The starting design is an 88-residue helical minibinder that lays its first and fourth helices across strands and loops of the bacterial UPF0301 protein KPN78578_33170.

Target sequence: MNLQHHFLIAMPALQDPIFRRSVVYICEYNDEGAMGIIINKPLENLQVEGILEKLKIVPEPRNPEIRLDKPVMLGGPLAEDRGFILHTPPSDFSSSIRISDNTVITTSRDVLETLGTDRQPGNVLVALGYSSWEKGQLEQEILDNAWLTAPADQNILFRTPIADRWREAAKLIGIDIVTMPGVAGHA

Starting binder: DADSAWALIMAKAAVRQAIGLVPEEEKPFLEEILRILQNKKLTAEEALKIAHDLLEPYRDNPGYRNAYKIVRYEYEYLRELREARERQ

The two are predicted to dock like this:
């Protein structure tokens, strides 16, 4: 089983404050554990433009058709002051790892310098913090029915409205997660 | 800490990818670098410094270039973070 480039989809019974109703994109999966980014938990009152302003990055030349008022995600509880950028190619930034044919994770500042310009990767998700599982931990949580797994989908990762991502990710594997036992208000 | 853990995750991922890119006879060198990055008796900064110095001669080799770039970036990030903390 290799869960790299998969979603973890929180089962309704998972009530952890950070991970309830979350979708996690798995960036790294190996014999030491796993690492992922929550893709559907926006940070309140923080947008990509705000990150650029705090870092004193001015998009130049600015392409006014590119929006910078997109929310920044809480990627997880670890390193919450550090940025983790999921994006489509190119993958030649200073600290970039290619996760799949069409998905890259970058942690170097140079990708942020492209945002709002014609050099920006075609799709971008900015997160603060990351999520991590130790050896055997994720597999045990799956056995305990904390997570569904699905191959990742580019629309859900980058384009599907944030509020719909949990439900839409479950639909990838034919599950209507809103109607499952344990969802609040469901009979 | 979480910054050190992340730096090692990136460096190990990059070295694992390089192992998949190079000929069989070159894999043991990269596998030793991976073992250094996994060595819990070293700090992350120490492990990254060793990995950096081992990869530097190959910085222009296509099979190694991305591993070198990422190891260098993460080493410098942790070093600068430590030096900033020591100035306070």

All structures and outcomes here are computed predictions, not measurements of binding. On binder helix 1, Trp6, Ile9, Met10 and Ala13 cover a hydrophobic patch that includes target Met35, Phe84 and Ile97, while binder Lys12 and Arg16 face an acidic cluster around target Glu32. Helix 4 follows the target's Asp92 to Ile97 stretch and reaches its Arg82. Each variant changes the parent sequence, meaning the best binder design so far.

The first variant combines Ala13Glu, Ala14Leu and Glu74Gln. Ala13 rests on target Ile97, Ala14 grazes it, and Glu74 forms a salt bridge with target Arg82 and hydrogen bonds with Ser95 and Thr107. The result is a far poorer predicted binder, with no reliable docking arrangement. A charge beside Ile97 could be responsible, but the changes cannot be separated.

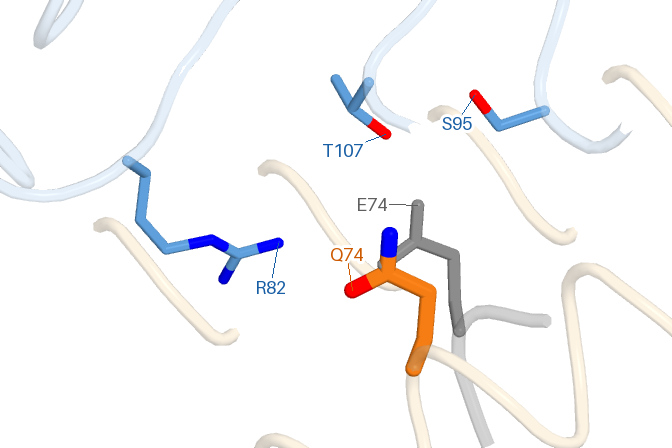
Glu74Gln is shown with the old side chain gray, the new one orange, and target Arg82, Ser95 and Thr107 blue. Only one of the repeated predictions is pictured each time, with dashes for its possible hydrogen bonds; some don't hold up in repeat predictions, and the text doesn't count them.

Ile70His replaces a helix 4 residue that lies against target Ser95 and Ile97. It scores far below the parent sequence and cannot be placed with confidence. The polar ring probably fits poorly in a spot suited to an aliphatic side chain.

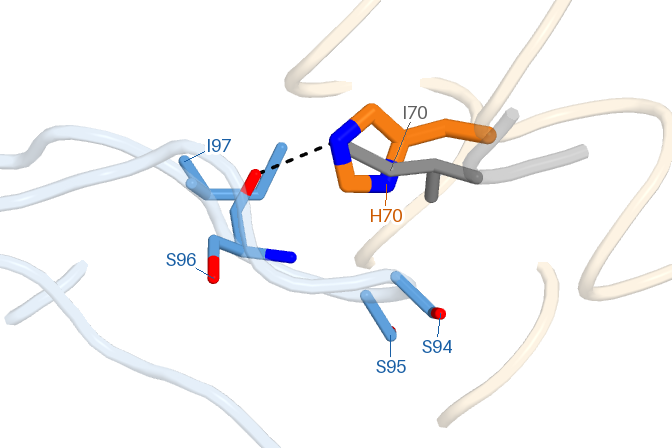
Ile70His is shown beside target Ser94, Ser95, Ser96 and Ile97.

Ile9Lys, Ala13Gly and Lys69Arg come together. The old residues contact, respectively, target Met35, Ile97 and the backbone of Asp92 and Phe93. The combination is predicted to destabilize the complex greatly. Arg69 leans on target Asp92 and Ser94 without the backbone hydrogen bonds, Lys9 stays against Met35, and Gly13 hardly reaches the target. Lost bonds, a charge on a nonpolar surface and a more flexible helix may all contribute.

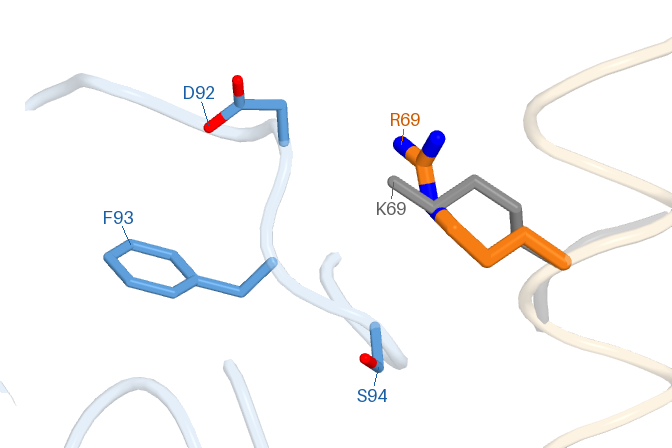
Lys69Arg appears with target Asp92, Phe93 and Ser94.

Asp3Ile changes a residue early in helix 1 whose negative charge sits near target Asp81. This variant is a better predicted binder and becomes the parent sequence. Ile3 only brushes target Ala79, Asp81 and Arg82, so relief of repulsion is a likelier explanation than new packing.

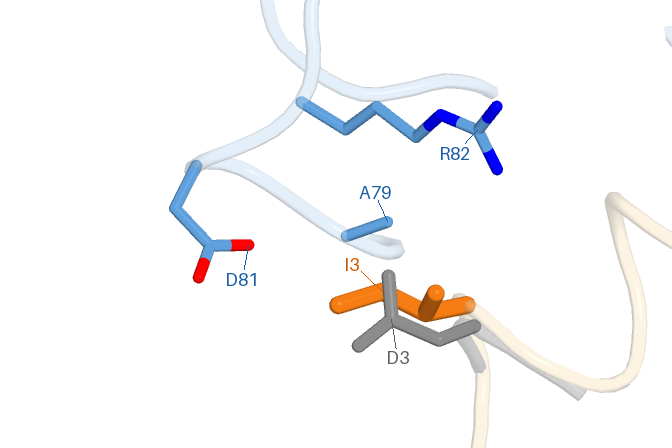
Asp3Ile is shown near target Ala79, Asp81 and Arg82.

Glu74Asp shortens the side chain that bonds to target Arg82, Ser95 and Thr107. It scores about level with the parent sequence, which is kept. Asp74 makes no lasting contact, while binder Tyr77 gains a hydrogen bond to Arg82. Either that compensates, or the glutamate's bonds are worth less than they appear.

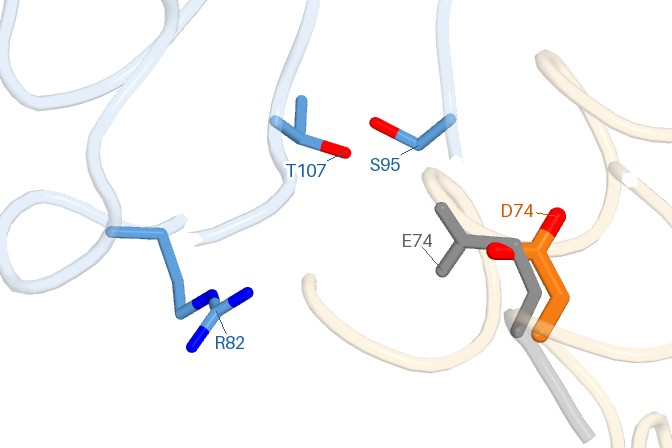
Glu74Asp appears with target Arg82, Ser95 and Thr107.

Gln17Glu is paired with Asn66Leu. Gln17 hydrogen bonds to the backbone of target Arg98, and Asn66 only skims target Ser96 in this parent sequence. The pair is predicted to bind more weakly. Leu66 remains marginal and Glu17 loses its contact, plausibly because glutamate cannot donate a hydrogen bond as glutamine can, though neither change is tested alone.

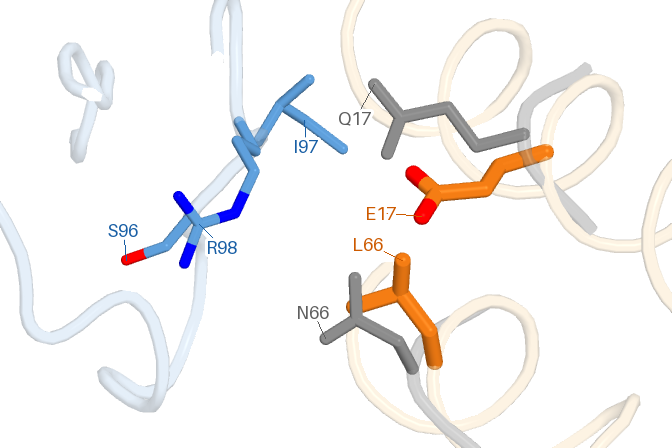
Gln17Glu and Asn66Leu are shown along target Ser96, Ile97 and Arg98.

Tyr73Asp replaces a helix 4 ring lying across target Ser94, Ser95 and Ser108. Predicted binding is much weaker. Asp73 hydrogen bonds to Ser94 and Ser95, but binder Lys69 loses its bonds to the target backbone and binder Glu74 loses its bond to Ser95. The new polar contacts apparently cannot replace a broad ring that also helps seat its neighbors.

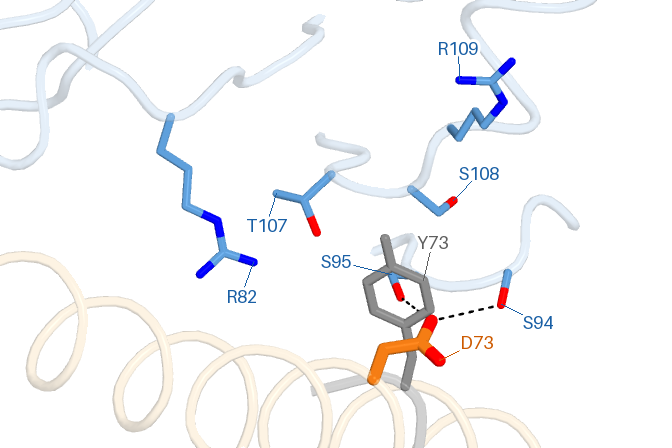
Tyr73Asp is shown among target residues including Ser94, Ser95 and Ser108.

Glu74Tyr puts an aromatic ring in place of the acid linking target Arg82, Ser95 and Thr107. The change is predicted to stabilize the complex and is carried forward. Tyr74 keeps a hydrogen bond to Thr107, while Arg82 now meets binder Ile3 and hydrogen bonds to binder Tyr77. This rearrangement may outweigh the lost salt bridges, both here and between binder Arg16 and target Glu28.

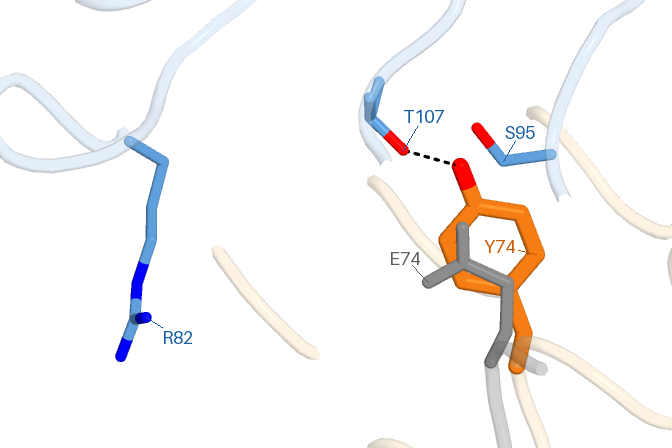
Glu74Tyr appears beside target Arg82, Ser95 and Thr107.

Next are Ala14Leu and Lys69Thr. Ala14 is at the edge of target Ile97, while Lys69 bonds to the backbone of target Phe93 and rests on Ser94. The variant scores far below the parent sequence, and its placement is uncertain. Threonine is probably too short to reach that backbone, although crowding by Leu14 could also matter.

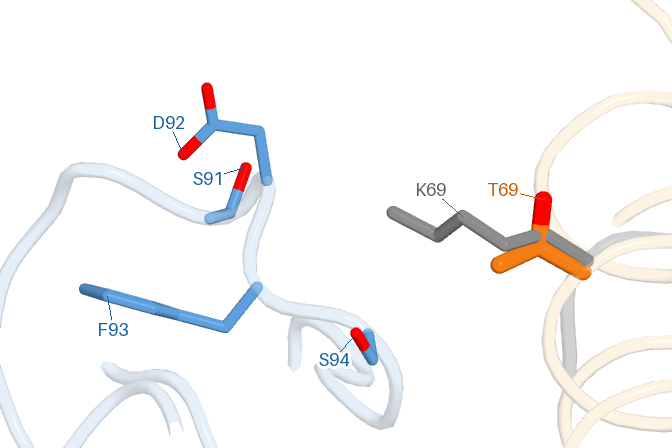
Lys69Thr, overlaid on the parent sequence's pose, is shown with target Ser91 through Ser94.

Ile3Gln, Ile9Thr and Tyr73Thr alter residues that lie against, in turn, target Arg82, Met35 and the Ser94, Ser95 and Ser108 group. Together they give a much poorer predicted binder with no dependable bound model. Removing nonpolar surface from both contact helices is a plausible cause.

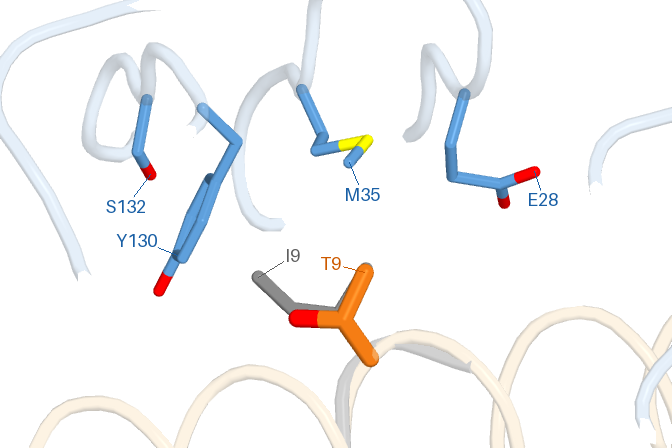
Ile9Thr, overlaid on the parent sequence's pose, is shown with target Glu28, Met35, Tyr130 and Ser132.

Lys12Leu swaps out a lysine that lies along target Glu32 and pairs with its charge. This variant is predicted to bind far more weakly. Leu12 finds no steady partner, and binder Arg16 and Gln38 also let go of Glu32, with Arg16 turning to target Glu28. The lysine seems to organize a small polar network.

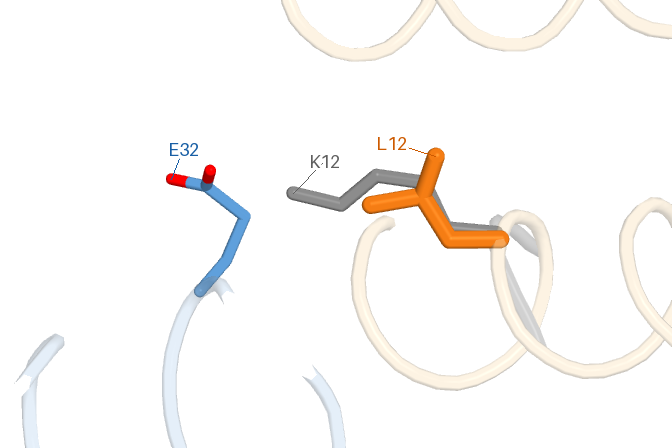
Lys12Leu is shown opposite target Glu32.

Tyr73Gln puts a neutral amide where the ring covers target Ser94, Ser95 and Ser108. It scores far below the parent sequence. Gln73 scarcely reaches those serines. Since both aspartate and glutamine fare badly, the missing ring is a better explanation than charge alone.

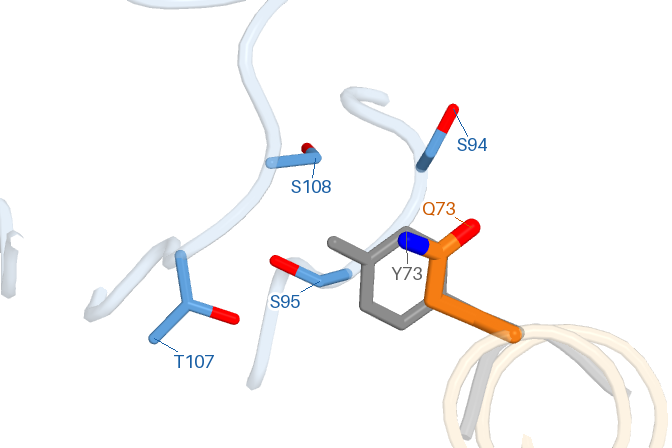
Tyr73Gln appears with target Ser94, Ser95, Thr107 and Ser108.

Trp6Ser and Ile70Val shrink two side chains: Trp6 covers target Phe84, Thr107 and Tyr130, and Ile70 meets target Ser95 and Ile97. The pair is predicted to bind more tightly, and both changes enter the parent sequence. Ser6 still touches Phe84 and Tyr130, Val70 keeps both partners, and binder Tyr77 replaces Ile3 in packing against target Arg82. Smaller residues might let the helices settle better, but the contacts do not clearly explain the gain.

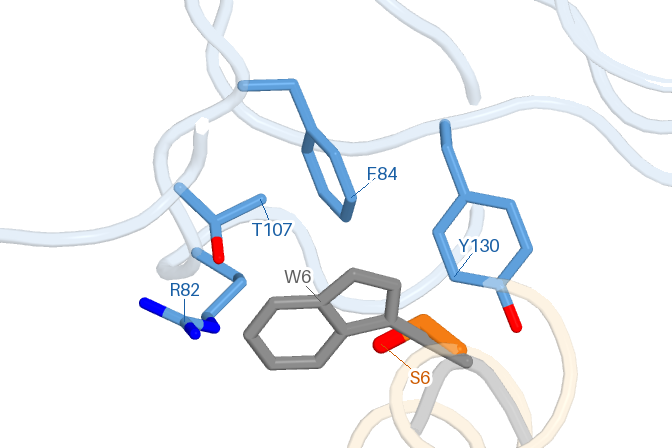
Trp6Ser is shown with target Arg82, Phe84, Thr107 and Tyr130.

Arg16Leu replaces an arginine that rests on target Asn30 and forms salt bridges with Asp31 and Glu32. It is predicted to destabilize the complex severely. Leu16 merely grazes target Glu28, suggesting that this acidic loop needs a long, positive partner.

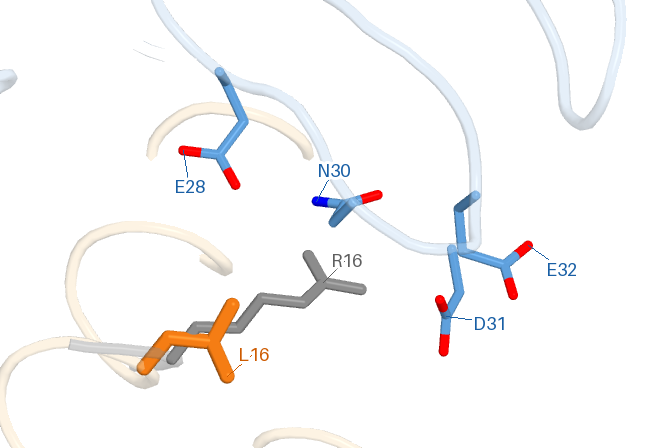
Arg16Leu appears beside target Glu28, Asn30, Asp31 and Glu32.

Ile9Pro and Ala13Gly both fall in helix 1, where the old residues touch target Glu28 and Ile9 also meets Met35. The variant is a far poorer predicted binder and has no trustworthy docked position. Proline and glycine both disfavor helices, so the contact helix itself may be disrupted.

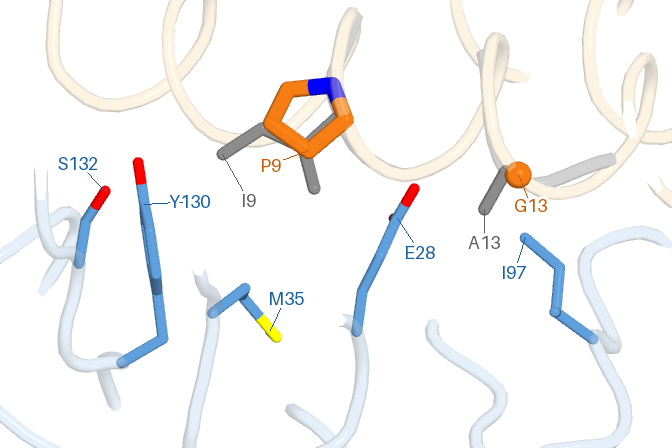
Ile9Pro and Ala13Gly are shown near target Glu28, Met35, Ile97 and Tyr130.

Another variant combines Ala5Glu, Tyr74Glu and Arg79Lys. Ala5 brushes target Tyr130, Tyr74 lies on target Ser95 and bonds to Thr107, and Arg79 has no regular target contact. It scores above the parent sequence and replaces it. Glu74 regains its bonds to target Arg82 and Ser95 and keeps Thr107, while Glu5 and Lys79 stay peripheral. Binder Ser6 now hydrogen bonds to Arg82, and binder Ile3 and Ile9 gain packing, though Val70 leaves target Ile97. Glutamate may suit position 74 better once Ser6 is present, but no single change can be credited.

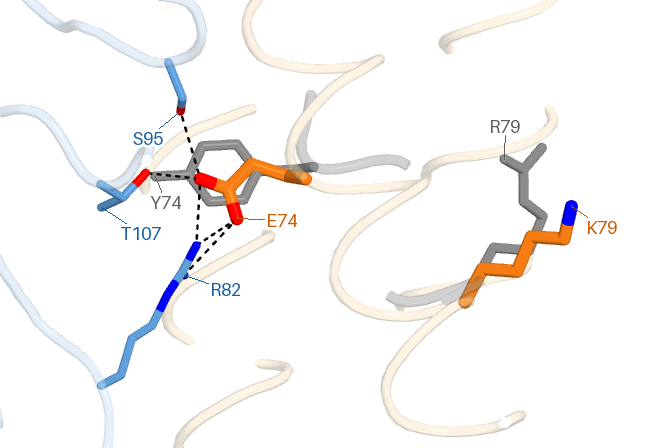
Tyr74Glu and Arg79Lys are shown with target Arg82, Ser95 and Thr107.

That variant is the best overall, a far better predicted binder than the start, with a confidently modelled interface. It carries Asp3Ile, Ala5Glu, Trp6Ser, Ile70Val and Arg79Lys.

Final binder: DAISESALIMAKAAVRQAIGLVPEEEKPFLEEILRILQNKKLTAEEALKIAHDLLEPYRDNPGYRNAYKVVRYEYEYLKELREARERQ

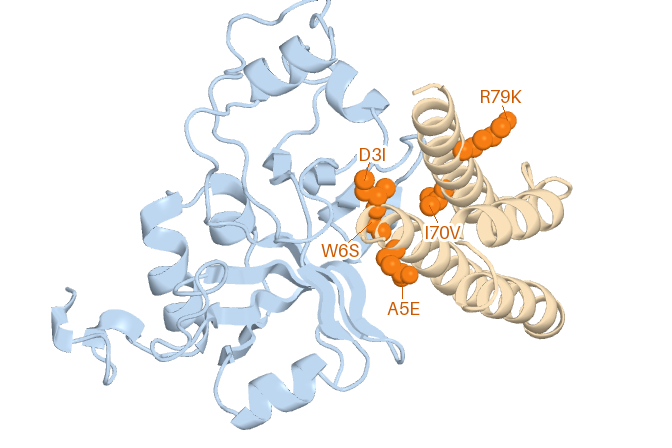
The final complex is shown with the target pale blue, the binder pale orange and the side chains that differ from the start as orange spheres.

For this target, the predictions favor positive side chains at binder positions 12 and 16, facing the target's Asp31 and Glu32 loop, together with an aromatic ring at 73 over the serines and a branched aliphatic residue at 70. Position 3 does better with isoleucine than with an acid near target Asp81. Combined changes give weaker support for keeping Ile9 and Ala13 on the hydrophobic patch, and Gln17 and Lys69 as hydrogen bond donors to the target backbone. There is more freedom at 74, where glutamate and tyrosine both serve, and at 6, where serine works alongside Val70. The predictions argue against neutralizing the basic pair, putting polar replacements at 70 or 73, and introducing helix breakers into helix 1.